Client: The target is 4a-hydroxytetrahydrobiopterin dehydratase from Methanomicrobiales, possibly just one domain of it: MECTPDQEGLAPLTRREIADLKSQVPDWRIEEGRLIRRFETAHFMDSIALVTEIARIAKEQEHYPDIRITEYRHVDVIWYSYRYGGITQNDLIMAAKVSAFAQSRSL

The starting nanobody is: QVQLVESGGGLVQPGGRLRLSCAASGFRLTFDLMQWYRQSPGTERELVAAISSSGRTIDYGDSVKGRFTISRDNAKTTVYLEMNSLKPEDTATYYCSAKFLIKEYWGRGTQVTVSS

The two are predicted to dock like this:
């Protein structure tokens, strides 16, 4: 899976498109027009390590999430395409890549 | 609703060339992978070539490497296969496939026959 470059006709997904495609990323929820997944870790340094691995995935595709660490152990990974003002196919692609990574690490 | 339609197949002499096209309709997004497969009667379907959405990752089957070139036009939602130096063993039905996330779509195929 690879993200599509910006000049290739990217646009926000419609509500119908999101509903149809959401089942392919079942661990992610839609909240305030963003695609979000919360991870739980045991220690703060585990949260940092998780963020670092997600950053590597994002750098490879040059498409970046918002990331929040709260209460030292809650890691929210948030996909949203600010350039387009919505969730695009690239946000879904990145969510799927993070899901595959999480599955490979039994997260 | 999603349809992939291959074209450009036909009969050609050994050493000849063909260009296959596969156009998708009913899909507004960009497929993250588009591929060509082929199958001869009595054999398993085999990968010929694959190309990512950006065009940065390309794979070829060993038997066609150096002779075939895959490309895509995302604006037209179309994938191409340039086939050069064709051999009788390239005779097969060529299928287009496209993938988005875990879902995969297939065309009905186009026949390529390499014969004297």
């Amino acid at each position: 899976m690879e993200c599509t470059p910006d000049q290739e006709g990217l646009a926000p997904l419609t509500r119908r498109e999101i509903a149809d495609l959401k089942s392919q990323v079942p661990d992610w929820r839609i909240e305030e027009g963003r695609l979000i997944r919360r991870f739980e870790t045991a220690h703060f340094m585990d949260s940092i390590a998780l963020v670092t691995e997600i950053a590597r995935i994002a750098k490879e595709q040059e498409h970046y999430p918002d990331i929040r660490i709260t209460e030292y152990r809650h890691v929210d990974v948030i996909w949203y395409s600010y350039r387009y003002g919505g969730i695009t196919q690239n946000d879904l692609i990145m969510a799927a890549k993070v899901s595959a990574f999480a599955q490979s690490r039994s997260l | 609703q999603v349809q992939l339609v291959e074209s450009g197949g036909g009969l050609v002499q050994p050493g000849g060339r063909l260009r296959l096209s596969c156009a998708a309709s009913g899909f507004r997004l960009t497929f993250d992978l588009m591929q060509w497969y082929r199958q001869s009667p009595g054999t398993e379907r085999e990968l010929v070539a694959a190309i990512s959405s950006s065009g940065r990752t390309i794979d070829y089957g060993d038997s066609v490497k150096g002779r075939f070139t895959i490309s895509r036009d995302n604006a037209k939602t179309t994938v191409y296969l340039e086939m050069n130096s064709l051999k009788p063993e390239d005779t097969a039905t060529y299928y287009c496939s496209a993938k988005f996330l875990i879902k995969e779509y297939w065309g009905r195929g186009t026949q390529v026959t390499v014969s004297s």

Which site are we looking at?

Consultant: It combines the target's N-terminal loop, within M1 to T14, with helical residues including E17, L21, Q24, Q89, L92, I93 and A96. Numbering is sequential along each chain, not an antibody scheme. Every structure and every effect on binding here is a computer model's judgment, not a measurement. Each step is compared with the reference, the best design so far.

Client: We begin with L101->I/K103->L in the binder's CDR3. The starting design has no reliable placement, so the old contacts are unknown. What happens?

Consultant: The pair ranks better and becomes the reference. I101 nestles among the target's M1, Q24, L92, I93 and A96, while L103 rests against Q24 and hydrogen-bonds to it through the backbone. Nonpolar side chains plausibly suit this largely greasy surface, though this step cannot divide the credit.

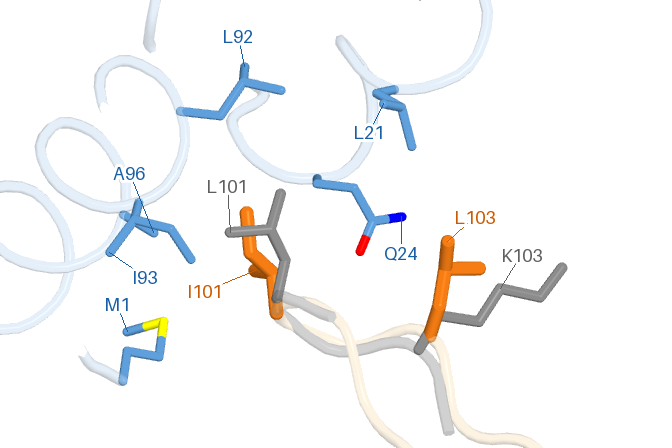
L101->I/K103->L near target M1, Q24, L92, I93 and A96, with old side chains gray, new ones orange and target residues blue. These views use one predicted model apiece and draw its polar contacts as dashes; the text follows the consensus of the predictions, so the two can differ.

Client: What about T30->H in CDR1? The threonine touches target T4, and its backbone hydrogen-bonds to Q89.

Consultant: It is predicted to be beneficial and is kept. H30 retains those contacts, leans on Q89 and hydrogen-bonds to the backbone of target E8 and G9. Binder S53 also gains a hydrogen bond to T4, and framework N74 meets E8. The longer, polar ring probably reaches loop backbone that threonine cannot.

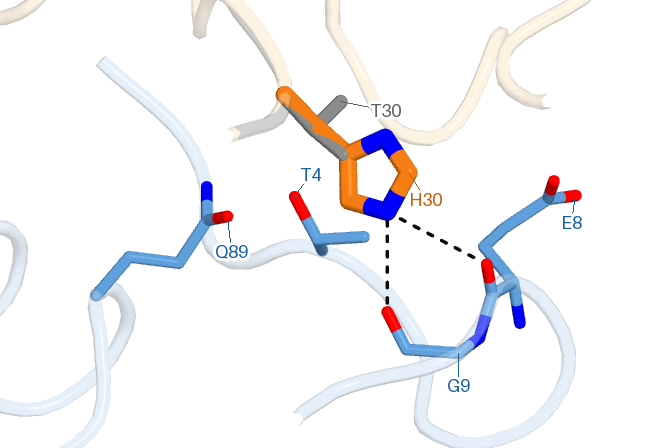
T30->H with target T4, E8, G9 and Q89.

Client: And L103->A, where the leucine lies against target Q24?

Consultant: It ranks far worse, so leucine stays. The model no longer places the binder with confidence. Alanine can still offer a backbone hydrogen bond, which suggests that leucine's side chain matters too.

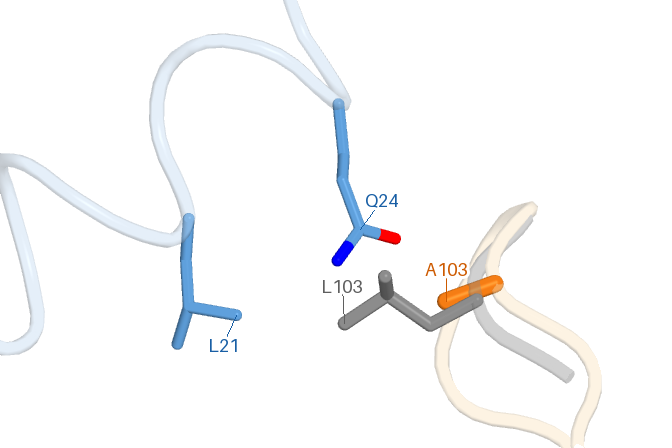
L103->A with target L21 and Q24.

Client: In CDR1, L29 touches target L13 and Q89. How does L29->W fare?

Consultant: It comes out far behind in the prediction and is dropped. No dependable pose remains, perhaps because the indole is too large for the space leucine occupies.

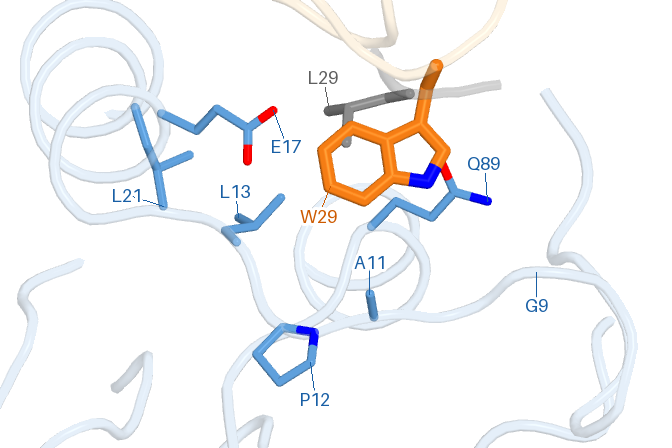
L29->W with target L13, E17, L21 and Q89.

Client: Take H30->G. The histidine contacts target T4 and Q89 and bonds to the backbone of E8 and G9.

Consultant: That is predicted to be severely damaging, and H30 remains. The binder's placement becomes uncertain. Glycine removes the ring and adds flexibility, and either could loosen the modelled hold on the target's loop.

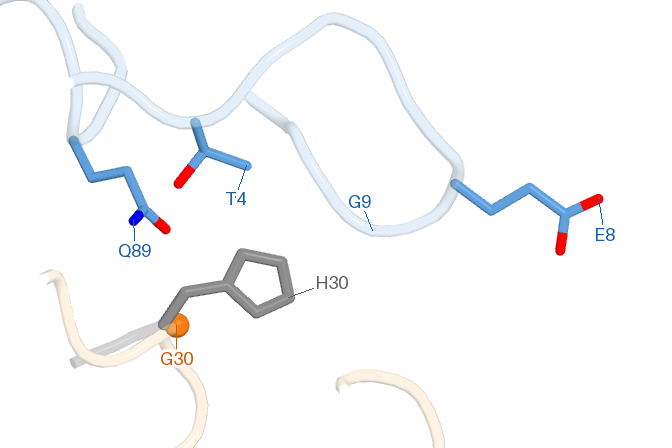
H30->G with target T4, E8, G9 and Q89.

Client: F100 in CDR3 sits against target L21, Q89, L92 and I93. What does F100->L do?

Consultant: The design ranks far worse and is set aside, with no trustworthy pose. Leucine is hydrophobic too, so the patch may need the breadth of an aromatic ring.

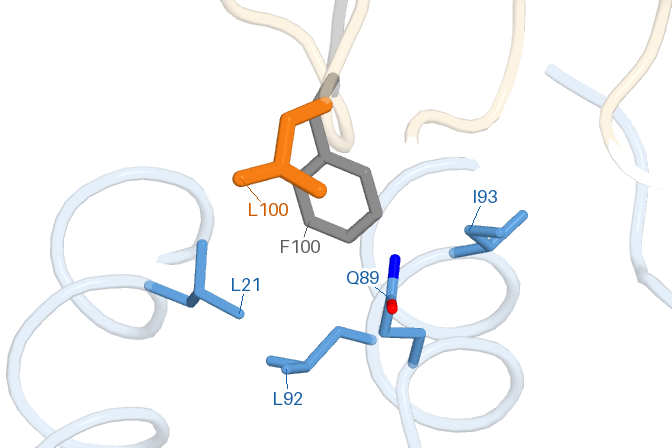
F100->L with target L21, Q89, L92 and I93.

Client: How about I101->W/I102->T? I101 meets target M1, Q24, L92, I93 and A96, while I102 touches Q24 and bonds to it through the backbone.

Consultant: Together they are predicted to be strongly deleterious, and neither is kept. The model cannot settle on a pose. Tryptophan may crowd the space around position 101, but the two mutations are not separated.

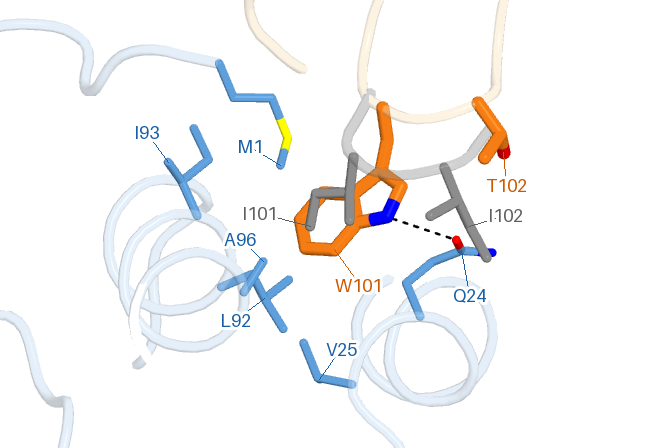
I101->W/I102->T with target M1, Q24, L92, I93 and A96.

Client: L103->K restores the starting lysine, in place of the leucine that rests on target Q24. What is the result?

Consultant: It falls far behind in the prediction, so L103 stands. The backbone bond to Q24 survives, but the packing there goes. Binder F100 also loses target L92, I101 loses I93, and H30 loses its bond to G9. This isolates position 103: in this background, leucine appears to help seat the neighboring residues as lysine does not.

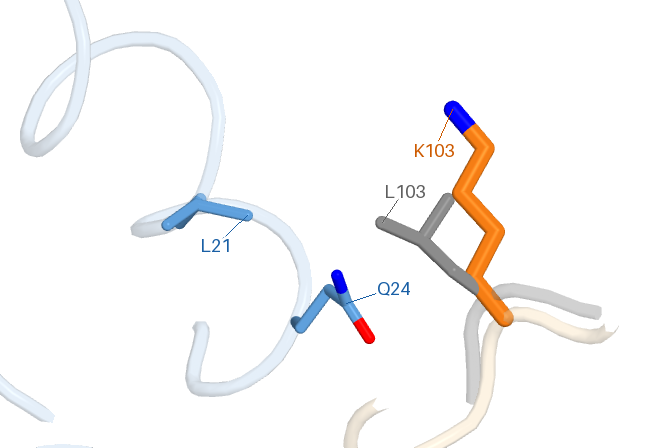
L103->K with target L21 and Q24.

Client: In CDR2, G55 has no consistent contact with the target. What about G55->R?

Consultant: It is predicted to be advantageous and joins the reference. R55 forms a salt bridge with target E8, and H30 now touches E8 too, although binder S52 and S53 give up contacts with E2. A positive charge beside this acidic stretch may contribute, as may simply replacing a flexible glycine.

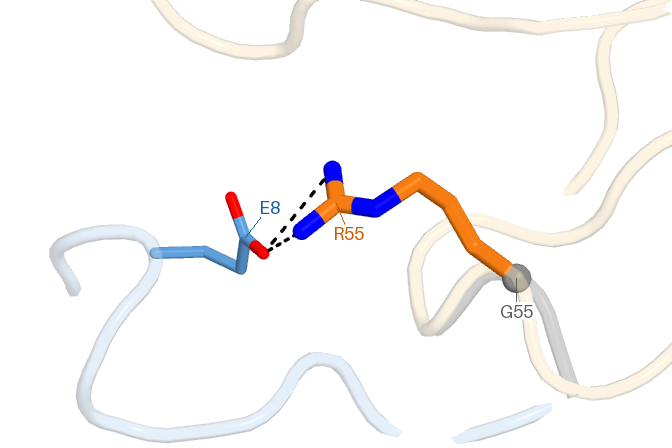
G55->R with target E8.

Client: Now R56->G/F100->L. R56 only grazes target E2, and F100 lies against L21, Q89, L92 and I93.

Consultant: The combination ranks far worse and is discarded. The binder shifts, G56 makes no lasting contact, and L100 keeps only L21. In CDR1, R28 loses its salt bridge to target E17, L29 leaves L13 and H30 leaves T4. F100->L alone was already predicted to be damaging, so the effect of R56->G is unclear.

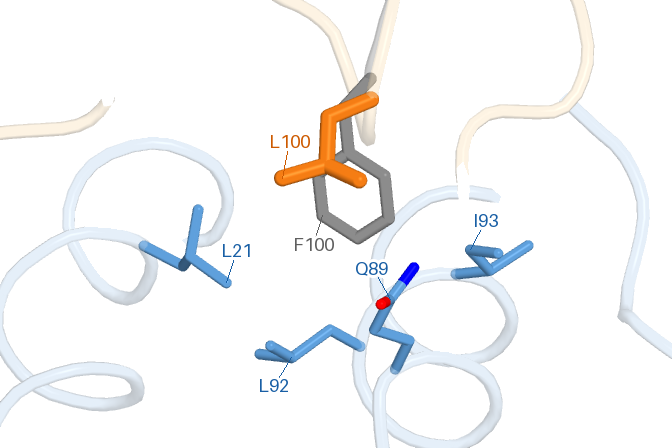
F100->L with target L21, Q89, L92 and I93.

Client: What of I102->Q? The isoleucine touches target Q24 and makes a backbone hydrogen bond to it.

Consultant: This comes out ahead in the prediction and is carried forward. Q102 keeps the backbone bond without the packing, and binder S52 regains contact with target E2. The contacts don't really explain the gain; a polar side chain may just suit a partly exposed position.

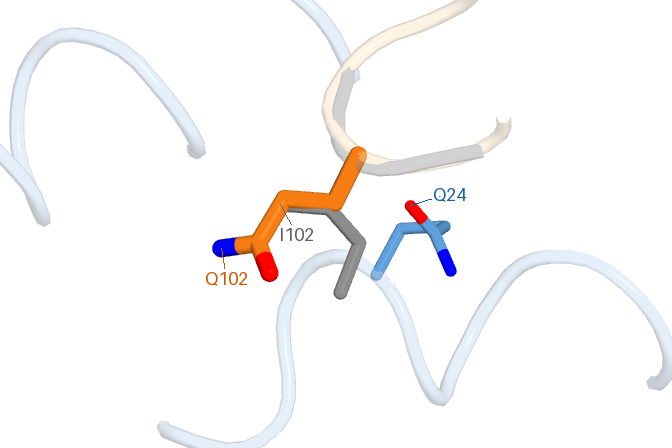
I102->Q with target Q24.

Client: Consider S54->L/L103->F. In CDR2, S54 hydrogen-bonds to target E2 and touches P5, while L103 lies against Q24.

Consultant: The pair is predicted to be highly damaging, and the reference is unchanged. L54 still touches P5 but has no hydroxyl for E2. F103 reaches L21 as well as Q24, yet its backbone bond is gone. Binder H30, D32 and S52 also lose contacts with G9, I93 and E2, respectively. The lost hydrogen bonds are a plausible cause, but either mutation could be responsible.

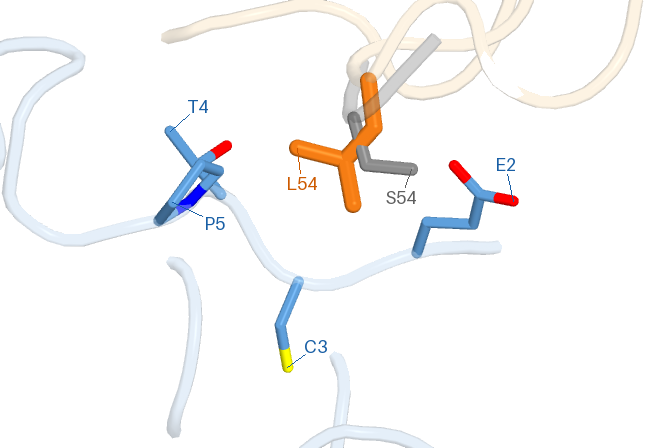
S54->L with target E2, C3, T4 and P5.

Client: R55 has its salt bridge to target E8. What happens with R55->W?

Consultant: It is predicted to be neutral, so R55 stays. W55 finds no stable contact and H30 stops touching E8, while binder R56 gains a hydrogen bond to the backbone of target E60. The salt bridge therefore seems dispensable. The new bond may compensate, or the earlier gain may owe more to removing glycine.

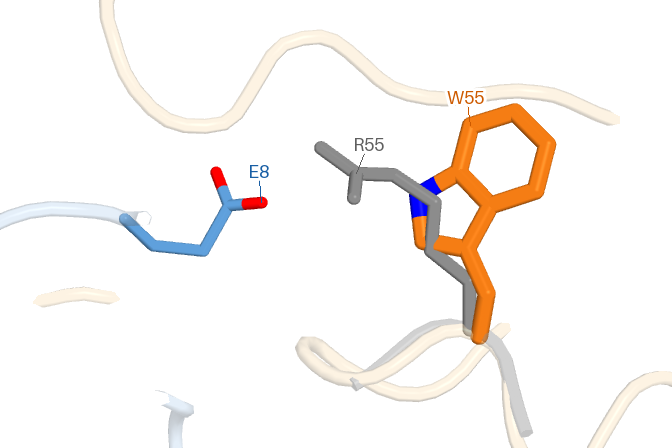
R55->W with target E8.

Client: R28 in CDR1 forms a salt bridge with target E17. How does R28->Q do?

Consultant: It ranks worse and is not adopted. Q28 only brushes E17, and H30 loses its packing with E8. Glutamine is polar but shorter and uncharged, so it probably cannot replace the ion pair.

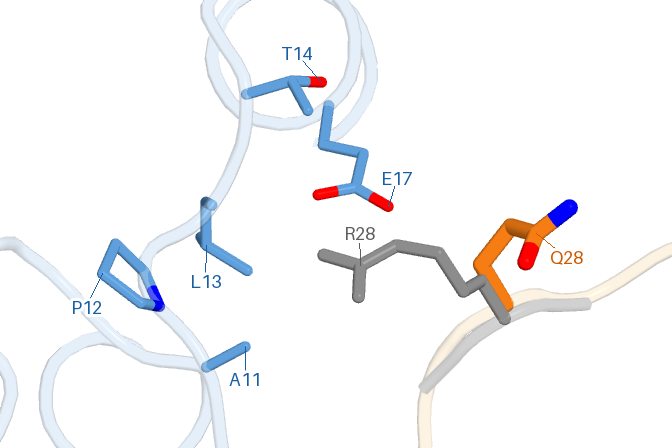
R28->Q with target L13, T14 and E17.

Client: What about H30->G on the present reference? Here the histidine touches target T4, E8 and Q89 and bonds to the backbone of E8 and G9.

Consultant: It is predicted to be deleterious, though less so than before, and histidine is retained. G30 keeps only the backbone bond to Q89. The binder stays in place, with added contacts from R28 to target E17, L29 to L21 and S53 to E2. The mutations adopted in between may cushion the loss of the ring.

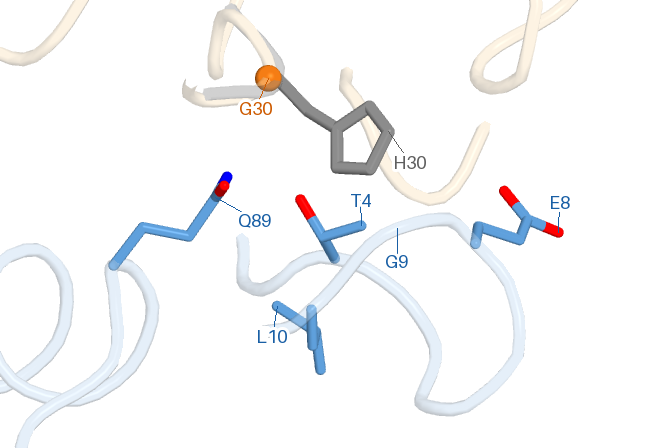
H30->G with target T4, E8, G9 and Q89.

Client: And F100->L on this reference, with the ring still against target L21, Q89, L92 and I93?

Consultant: It comes out behind in the prediction, by less than earlier, and F100 stays. L100 touches L21 and I93 but misses Q89 and L92. Binder L29 trades Q89 for E17, and L103 picks up L21. The smaller side chain apparently leaves the patch incompletely covered.

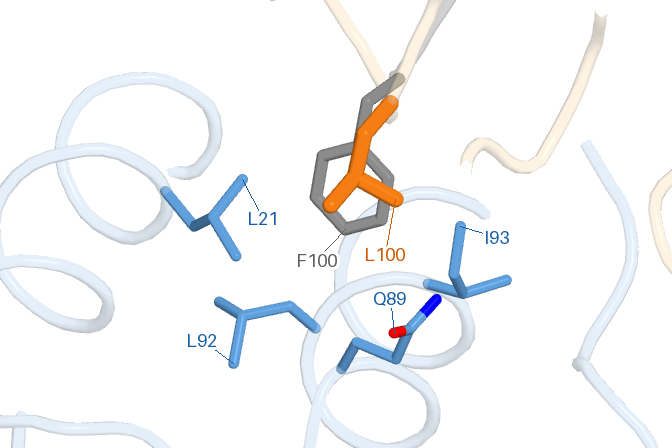
F100->L with target L21, Q89, L92 and I93.

Client: What does R28->M do at the arginine that pairs with target E17?

Consultant: It ranks far worse and is rejected. M28 hardly reaches E17, and H30 loses both its packing with E8 and its bond to G9. Both replacements here remove the charge, which points to the salt bridge as a support for CDR1. Methionine may cost more because it is also nonpolar.

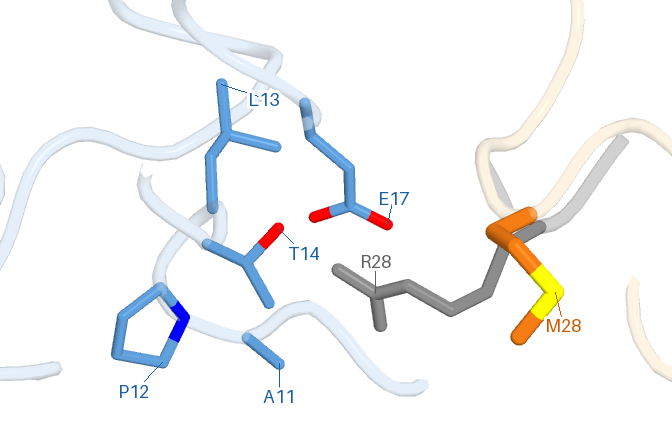
R28->M with target L13, T14 and E17.

Client: Which design is best overall?

Consultant: The one carrying T30->H/G55->R/L101->I/I102->Q/K103->L. It ranks far better than the start and has a confidently predicted interface. Its sequence is: QVQLVESGGGLVQPGGRLRLSCAASGFRLHFDLMQWYRQSPGTERELVAAISSSRRTIDYGDSVKGRFTISRDNAKTTVYLEMNSLKPEDTATYYCSAKFIQLEYWGRGTQVTVSS

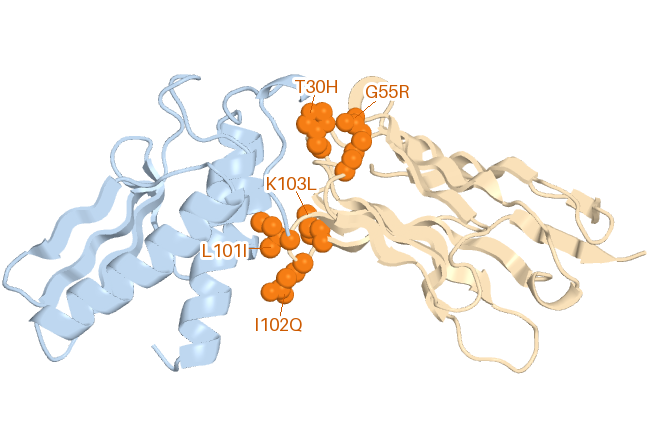
The whole final complex, with the target pale blue, the binder pale orange and side chains that differ from the start as orange spheres.

Client: So what does this target want from a binder?

Consultant: The predictions favor hydrophobic side chains of the right size over the target's L21, L92, I93 and A96: an aromatic ring at binder position 100, with isoleucine at 101 in the best design. Target Q24 takes backbone hydrogen bonds from binder positions 102 and 103, with polar glutamine preferred to isoleucine at 102 and leucine favored at 103.

In CDR1, they favor arginine at 28 for target E17, leucine at 29 beside L13, and histidine at 30 for the backbone of E8 and G9. The serines of CDR2 hydrogen-bond to target E2 and T4, though none is tested alone. Position 55 is more permissive, with arginine and tryptophan ranking alike.

The predictions argue against removing the charge at 28, and against tryptophan at 29, glycine at 30, leucine at 100, and alanine or lysine at 103. Tryptophan at 101, leucine at 54 and phenylalanine at 103 are suspect, but each appears only alongside another mutation.